Antibody Fv against an MliC family protein

The binder covers a stretch of β-strands and adjoining loops on an MliC family protein from Terasakiella sp. This surface mixes arginines and acidic residues with small hydrophobic side chains and a tryptophan. All structures and binding effects described here are computed, and none is measured.

Target sequence: MFKLHKHLFIVSLTLLSGACAMAQSNLTSYKCDDLAEISVQWQDDKALLQVGKTQKISLVHVRAASGARYANNQHEIWEHHGELRWTDKNGTVHLCKPTLP

Starting design: VH: EVQLQQSGAELVRPGASVKLSCTASGFSDTFEFIHWVKQRPEQGLEWIGRIYPKHGLKRYAPKFQDKATITADTSSNTAYLQLSSLTSEDTAVYYCTREDDDDDDAVSYWGQGTTLTVSS VL: DIQMTQTTSSLSASLGDRVTISCRASQDIVKEVNWYQQKPDGTVKLLIYYNDKLYSGVPSRFSGSGSGTDYSLTISNLEQEDIATYFCQQYFGGLATFGGGTKVEIK

The two are predicted to dock like this:
Amino acid sequence: MFKLHKHLFIVSLTLLSGACAMAQSNLTSYKCDDLAEISVQWQDDKALLQVGKTQKISLVHVRAASGARYANNQHEIWEHHGELRWTDKNGTVHLCKPTLP
Amino acid sequence: EVQLQQSGAELVRPGASVKLSCTASGFSDTFEFIHWVKQRPEQGLEWIGRIYPKHGLKRYAPKFQDKATITADTSSNTAYLQLSSLTSEDTAVYYCTREDDDDDDAVSYWGQGTTLTVSS
Amino acid sequence: DIQMTQTTSSLSASLGDRVTISCRASQDIVKEVNWYQQKPDGTVKLLIYYNDKLYSGVPSRFSGSGSGTDYSLTISNLEQEDIATYFCQQYFGGLATFGGGTKVEIK
């Protein structure tokens, strides 16, 4: 009686593949000019900023005519003119370039 | 047409508070950042801070964190600058500004300015 | 924060002169500099944005240049209406800082 197990296994594998692709499709890693390492997980209405291995910081989408811009009261990231600009809670602006996955 | 209309001149006493307004009209998107700028007599321009009205996101220059409170009312497309514990150093013209709808680099729209006089 | 410095606070020039106004940022701002004109009546107007882009309706005698930390505004043929104070401004990272201004007067 191997037919049921094969069908169940195929369905499960398909679901896992879809879930993995969705979970990893919008993550970008960056190296900044001050050697800071950050990552951004992009979502439509927000972005999750992680500085090094610290706790992720939630940013909301804000309007921009060009590029992707997200902010909260302490941080801003703006992908603008081919680079990522990260303004930290102290007002320091880091110029960041994507690292190859 | 497209404009930022600021409230009228204010004459206030030291120690009081004041709330200045800036109403946006004619823009295709009313949720862009509104910035506030201070200019003391015969001096340069100082950035106070900004607000993103849709989400109430605000940031201040360090010099103004304890002086200024920026708020907004999205239903009236109006941003506000409240200044507390007024002194003669707060005597200035205050401008509101906004980015162009089509180009974020162009901070092109300026209100006419509001003159605040703090008289002892 | 990013400091913007205009070392020349005022200058005098004759009508028709070529006038250059300098501005230095405390760090590389990757051409994110705007130039504003403030008339004596207090009216402020954008002239140049993103280093060298002429804003709509601004006369072509105005131009901007620079890179890194060093930027300038040039008026190629000074006219009477150009009597004003000129400010540079950085907008690198969404927080603005202004230079101290350069007042242009006619000799």

The prefixes H: and L: mark the binder's heavy and light chains, and unprefixed residues belong to the target. Numbering is sequential along each chain. Each mutant is made from, and compared with, the working design, the best one up to that point.

Mutant 1. In this binder, H:Arg59 to Gln with H:Asp105 to Thr is predicted to reduce binding. In CDR-H2, the arginine reaches the backbone of Gln74 and Asp88, whereas the shorter glutamine only grazes the area. In CDR-H3, threonine gives up the aspartate's hydrogen bonds to His80 and His81. Either loss could be responsible.

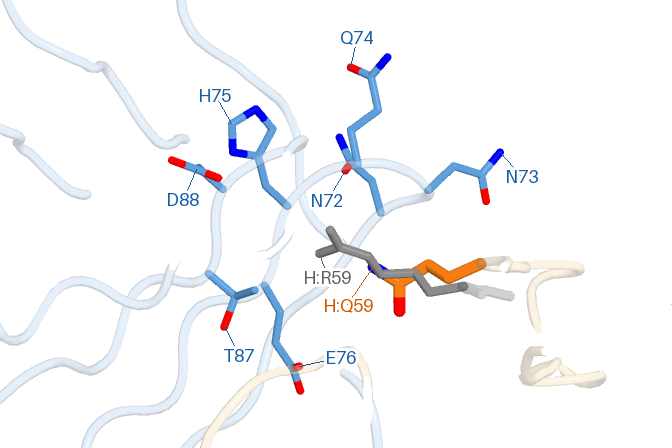
H:Arg59 to Gln near Asn73, Gln74 and Asp88, with the old side chain gray, the new one orange and target residues blue. Each close-up shows one of several predicted models, with close polar atoms joined by dashes; the text goes by what most predictions agree on, which may be fewer bonds.

Mutant 2. Scored H:Phe33 to Val with H:Asp103 to Tyr. Predicted verdict: neutral. The CDR-H1 ring lies against Val62 and Arg69, while valine touches Arg63 instead. H:Asp105 gains a salt bridge to Arg69 as H:Asp29 loses one to Arg63, so the changes may cancel. Position H:103 stays peripheral.

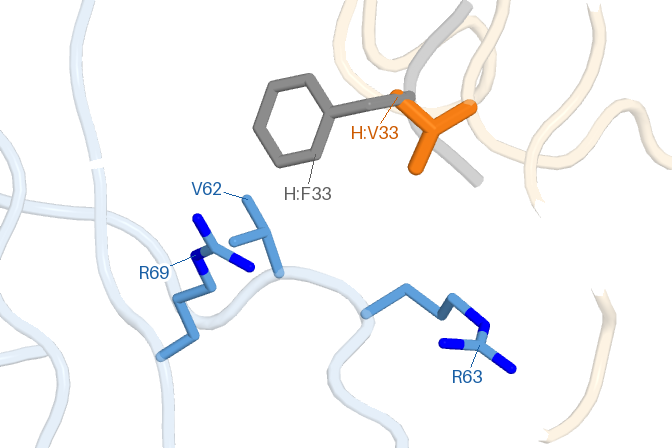
H:Phe33 to Val beside Val62, Arg63 and Arg69.

Mutant 3. Should H:Leu57 to Thr and H:Asp102 to Asn be made, recognition of the target is expected to deteriorate sharply. Threonine keeps Ala71 and Asn72 but loses Val60, and H:Asp105 loses its hydrogen bonds to both histidines. Position H:102 only skims Arg63 and Ala65. A polar group on a hydrophobic patch, or less negative charge near Arg63, may be the cost.

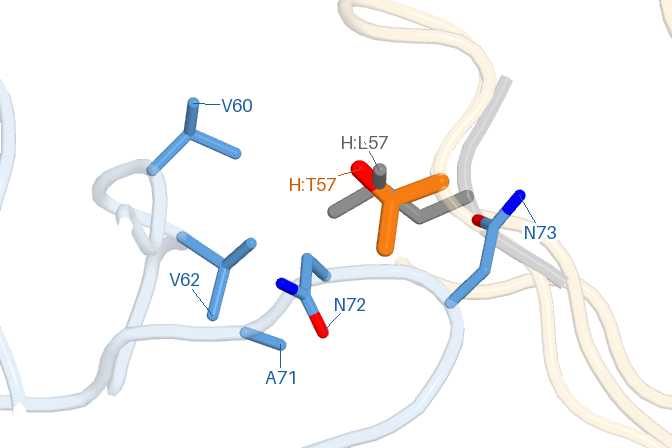
H:Leu57 to Thr beside Val60, Ala71 and Asn72.

Mutant 4. The binder is modified through L:Val30 to Tyr, and its predicted affinity holds steady. The larger CDR-L1 side chain reaches Leu95, which valine hardly meets, while the salt bridge from H:Asp29 to Arg63 disappears. Extra bulk at this edge seems to add little.

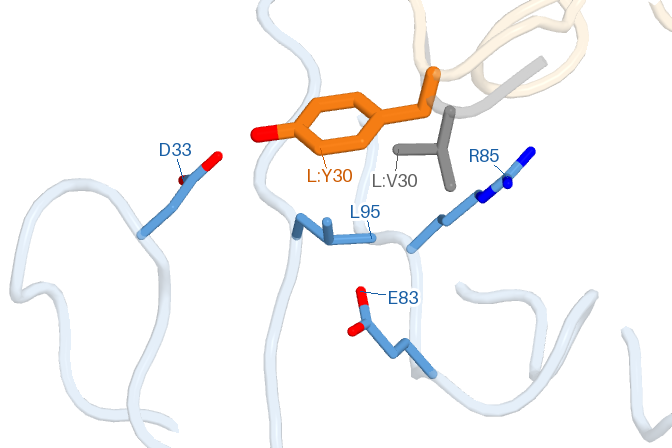
L:Val30 to Tyr near Glu83, Arg85 and Leu95.

Mutant 5. In this binder, L:Gly93 to Leu reduces modelled binding. Leucine adds contacts from CDR-L3 to Glu76, Trp78 and Arg85, but the glycine's backbone hydrogen bond to Thr87 goes. L:Phe92 also leaves Arg85, and H:Arg59 loses its packing against Asn73 and Gln74. The side chain probably fits only by displacing its neighbours.

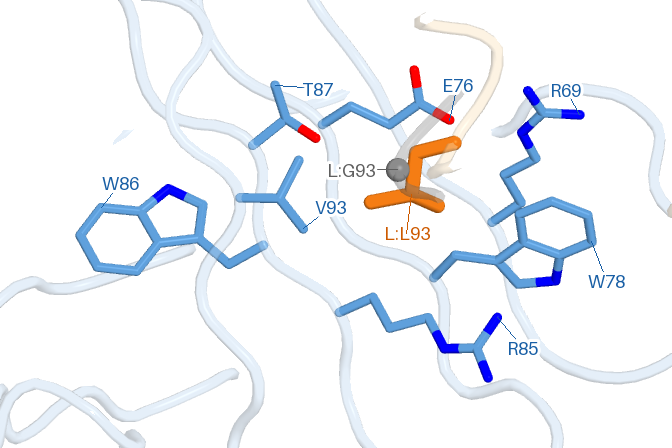
L:Gly93 to Leu among Glu76, Trp78, Arg85 and Thr87.

Mutant 6. Scored H:Asp100 to Lys with L:Val30 to Met. Predicted verdict: neutral. H:Lys100 hydrogen-bonds to Arg63 through its backbone, which needs no particular charge, while H:His55 loses its bond to His61. Methionine stays as marginal as valine.

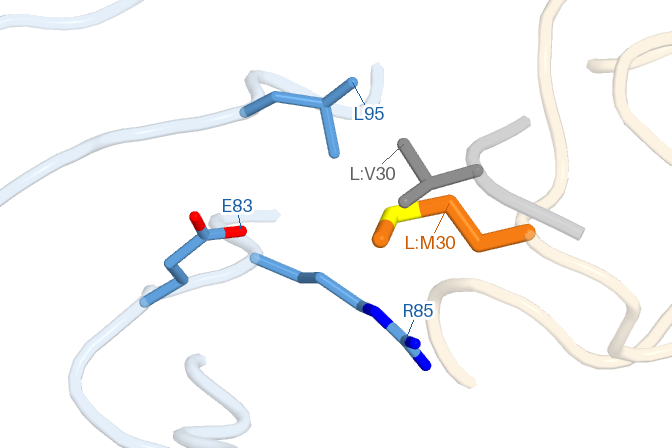
L:Val30 to Met near Glu83, Arg85 and Leu95.

Mutant 7. Should H:Tyr52 to Gln and L:Gly93 to Ser be made, predicted recognition will deteriorate greatly. The CDR-H2 tyrosine rests on Val62 and Arg63 and hydrogen-bonds to the Arg63 backbone. Glutamine retains only Val62, and H:Asp29 and H:His55 lose contacts nearby. Serine preserves the bond to Thr87, so the missing ring is the likelier cause, though it is not tested alone.

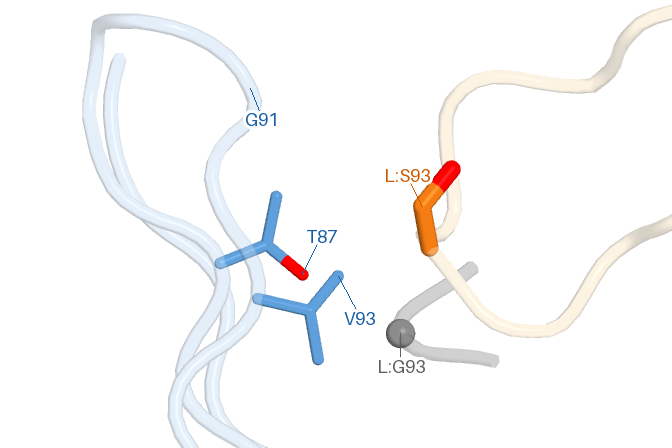
L:Gly93 to Ser beside Thr87, Gly91 and Val93.

Mutant 8. The binder is modified through H:Asp104 to Ser, and its predicted affinity rises. The aspartate forms a salt bridge with Arg63, bonds to the backbone of Ala65 and Ser66, and touches Ala64 and Trp78. Serine makes almost no contact, but H:Asp105 moves onto Ala64 and Ala65 and takes over the Ala65 hydrogen bond. One aspartate may serve this loop better than two that repel each other. This becomes the working design.

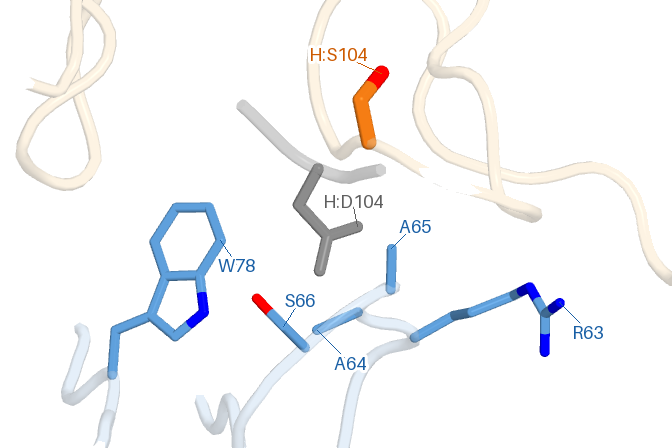
H:Asp104 to Ser beside Arg63, Ala64, Ala65, Ser66 and Trp78.

Mutant 9. In this binder, H:Leu57 to Val with L:Glu32 to Tyr is predicted to boost binding. Valine keeps Ala71 and Asn72 but loses Val60, as threonine does in mutant 3, so that lost contact alone is unlikely to explain the earlier drop. Tyrosine lies against Arg85 and replaces a salt bridge with a hydrogen bond, and H:His55 regains its bond to His61. Aromatic rings often pair well with arginine, but the credit cannot be divided. Both substitutions enter the working design.

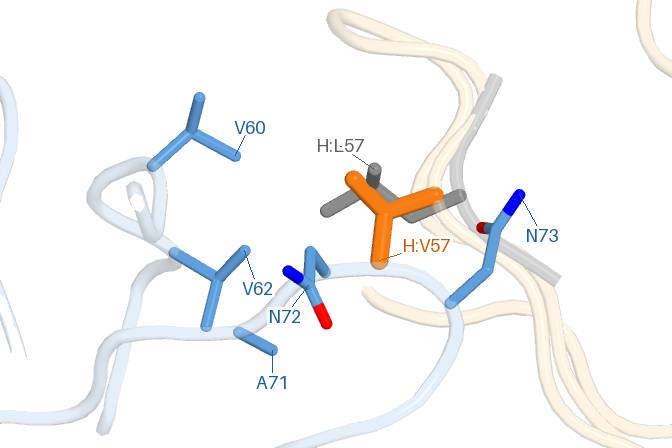
H:Leu57 to Val beside Val60, Ala71 and Asn72.

Mutant 10. Scored H:Arg59 to Val with L:Leu95 to Ala. Predicted verdict: loss. Both shortened side chains fall out of contact, giving up the arginine's bonds to Gln74 and Asp88 and the leucine's contact with Gly91. L:Tyr32 also loses its hydrogen bond to Arg85. As in mutant 1, reach at H:59 appears useful.

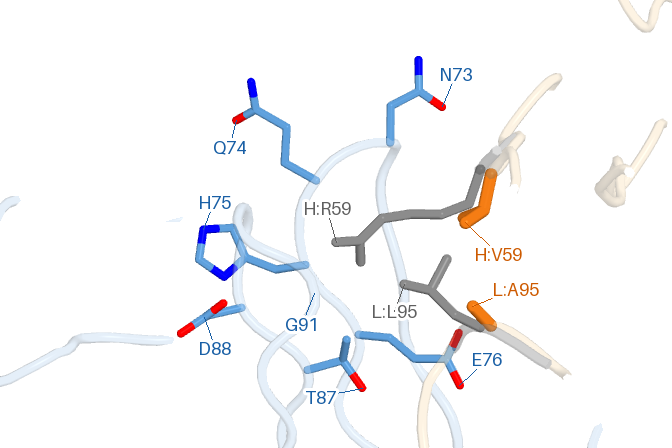
H:Arg59 to Val and L:Leu95 to Ala near Gln74, Asp88 and Gly91.

Mutant 11. Should H:His55 to Tyr and L:Tyr32 to Glu be made, recognition is expected to deteriorate. H:Tyr55 still covers Val60 but lacks the histidine's bond to the His61 backbone. Glutamate restores the Arg85 salt bridge, while L:Gly94 loses a backbone bond to Thr87. The recovered charge pair apparently does not offset the losses.

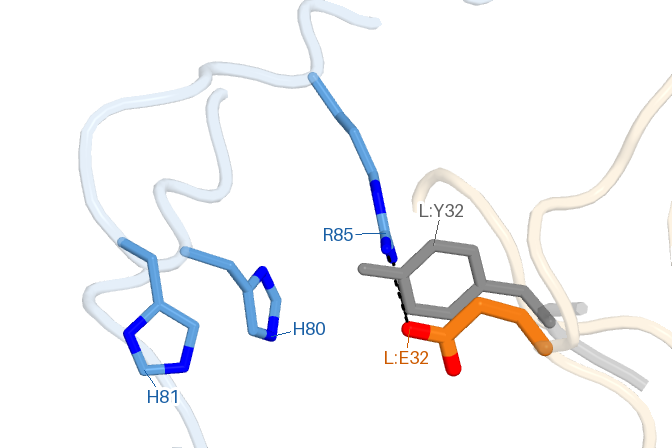
L:Tyr32 to Glu near His80, His81 and Arg85.

Mutant 12. The binder is modified through H:Asp105 to Trp, and its predicted affinity falls steeply. In the working design, the aspartate nestles against Ala64, Ala65 and Trp78, bonds to the Ala65 backbone and pairs with Arg69. Tryptophan keeps only Trp78. A bulky, uncharged ring seems a poor substitute for a compact hydrogen-bond acceptor here.

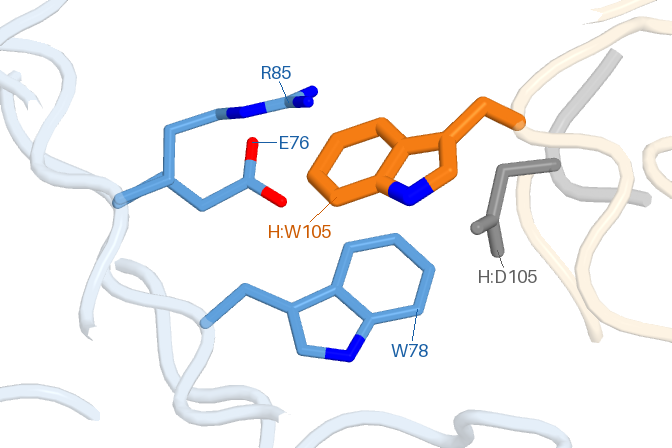
H:Asp105 to Trp near Glu76, Trp78 and Arg85, with the old binder laid onto the new pose.

Mutant 13. In this binder, H:Asp105 to Gly with L:Tyr32 to Glu reduces computed binding. Glycine loses all the aspartate's contacts, although H:Asp103 steps in at Ala65, perhaps softening the effect. Glutamate pairs with Arg85 without the ring's packing. H:Glu99 loses its salt bridge to Arg69, and CDR-L3 loses backbone bonds to Arg85 and Thr87.

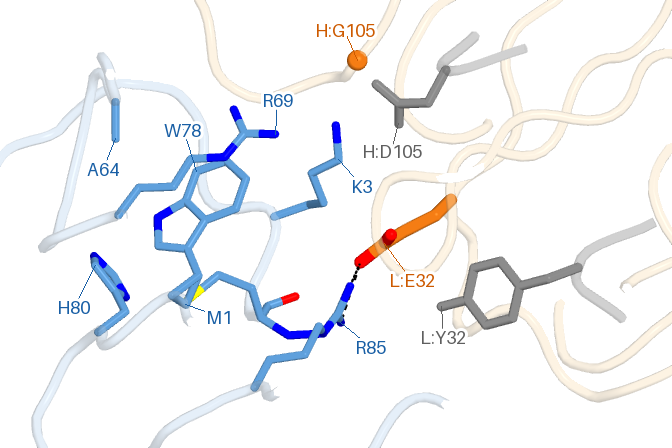
H:Asp105 to Gly and L:Tyr32 to Glu near Ala64, Arg69, Trp78 and Arg85.

Mutant 14. Scored H:Asp101 to Pro. Predicted verdict: neutral. This CDR-H3 position binds Arg63 through its backbone, and proline keeps that hydrogen bond, which probably makes the acid dispensable.

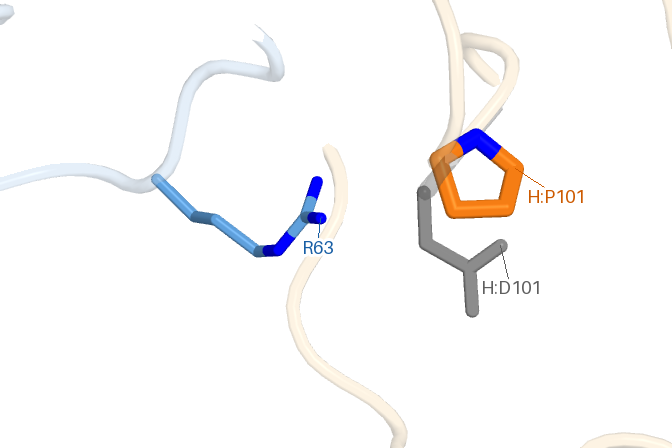
H:Asp101 to Pro beside Arg63.

Mutant 15. Should H:Asp100 to Tyr and L:Gly94 to Lys be made, predicted recognition will deteriorate severely. H:Tyr100 loses the aspartate's faint contact with Arg63. L:Lys94 engages Gly91 in place of Thr87, while L:Phe92 loses its packing against Arg85 and L:Tyr32 its hydrogen bond there. A disturbed CDR-L3 is a plausible cause, but neither substitution is isolated.

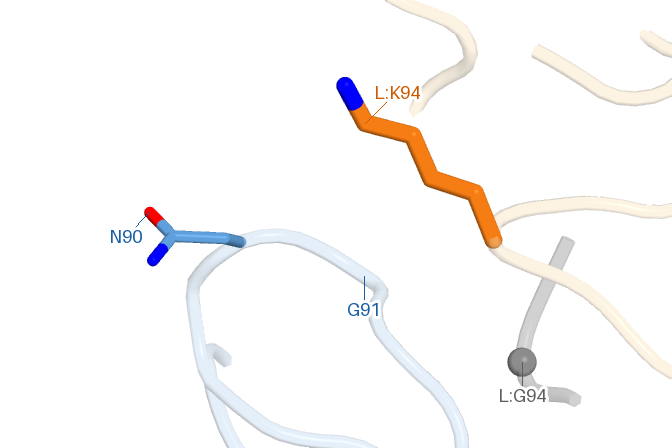
L:Gly94 to Lys beside Asn90 and Gly91, with the old binder laid onto the new pose.

Mutant 16. The binder is modified through H:Thr30 to Tyr and L:Tyr32 to Asn, and its predicted affinity falls sharply. H:Tyr30 finds no partner where threonine brushes Arg63, and asparagine scarcely reaches Arg85. The binder shifts on the target, breaking the backbone-directed bonds of H:Tyr52 and H:His55. Losing the hold on Arg85 may contribute.

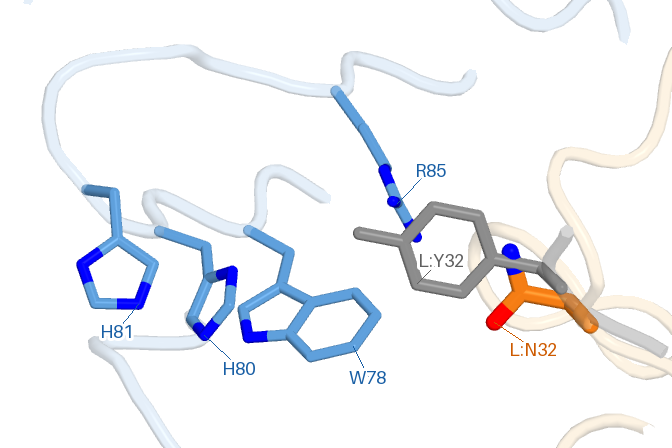
L:Tyr32 to Asn near Trp78, His81 and Arg85.

Mutant 17. In this binder, H:Phe31 to Asp with H:Lys58 to Thr is predicted to boost binding. Aspartate comes just within reach of Arg63, where phenylalanine makes no lasting contact, and threonine keeps the lysine's backbone bond to Asn73. The contacts do not explain the gain, though a more negative binder may suit this arginine-rich surface. Both substitutions are kept.

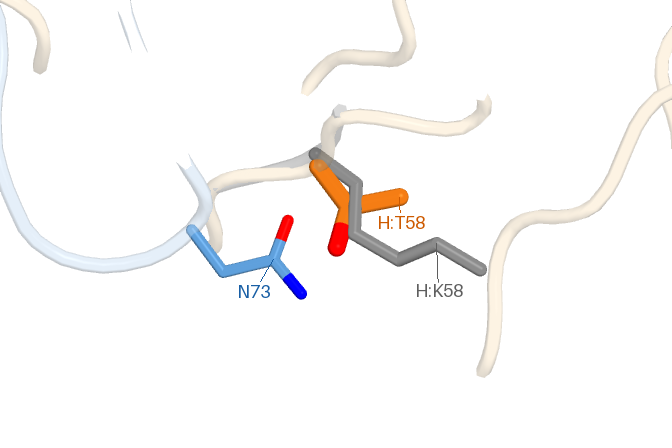
H:Lys58 to Thr beside Asn73.

Mutant 17 is the best design overall. It carries H:Asp31, H:Val57, H:Thr58, H:Ser104 and L:Tyr32, and is predicted to bind far better than the start, with a confidently modelled interface.

Final design: VH: EVQLQQSGAELVRPGASVKLSCTASGFSDTDEFIHWVKQRPEQGLEWIGRIYPKHGVTRYAPKFQDKATITADTSSNTAYLQLSSLTSEDTAVYYCTREDDDDSDAVSYWGQGTTLTVSS VL: DIQMTQTTSSLSASLGDRVTISCRASQDIVKYVNWYQQKPDGTVKLLIYYNDKLYSGVPSRFSGSGSGTDYSLTISNLEQEDIATYFCQQYFGGLATFGGGTKVEIK

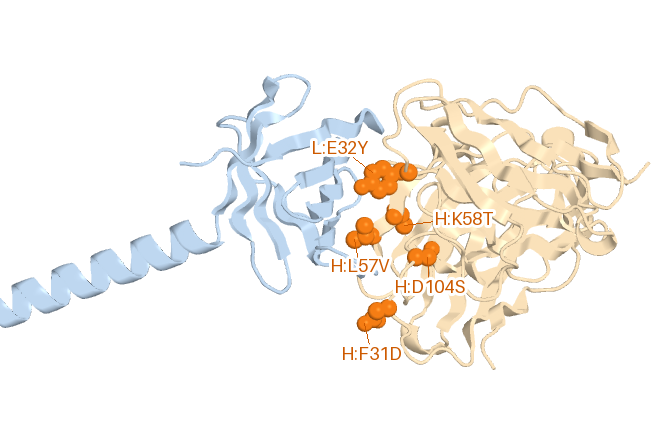
The final complex, with the target pale blue, the binder pale orange and side chains that differ from the start as orange spheres.

The predictions favor a binder that engages the target's three exposed arginines. H:Asp29, H:Glu32 and H:Tyr52 meet Arg63, H:Glu99 and L:Tyr91 meet Arg69, and the rings of L:Tyr32 and L:Phe92 lie against Arg85. The clearest preferences, from single substitutions, are a compact acid at H:105 for the Ala64–Ala65 loop, serine over a second acid at H:104, and glycine over leucine at L:93.

Paired substitutions give weaker support for tyrosine at H:52 and L:32, histidine at H:55, an aliphatic residue at H:57, a long hydrogen-bond donor at H:59 and glycine at L:94. Positions L:30 and H:101 tolerate the changes tried. The models disfavor bulk at H:105 or on the CDR-L3 glycines, and substitutions that trade away hydrogen bonds to the target's backbone for extra packing.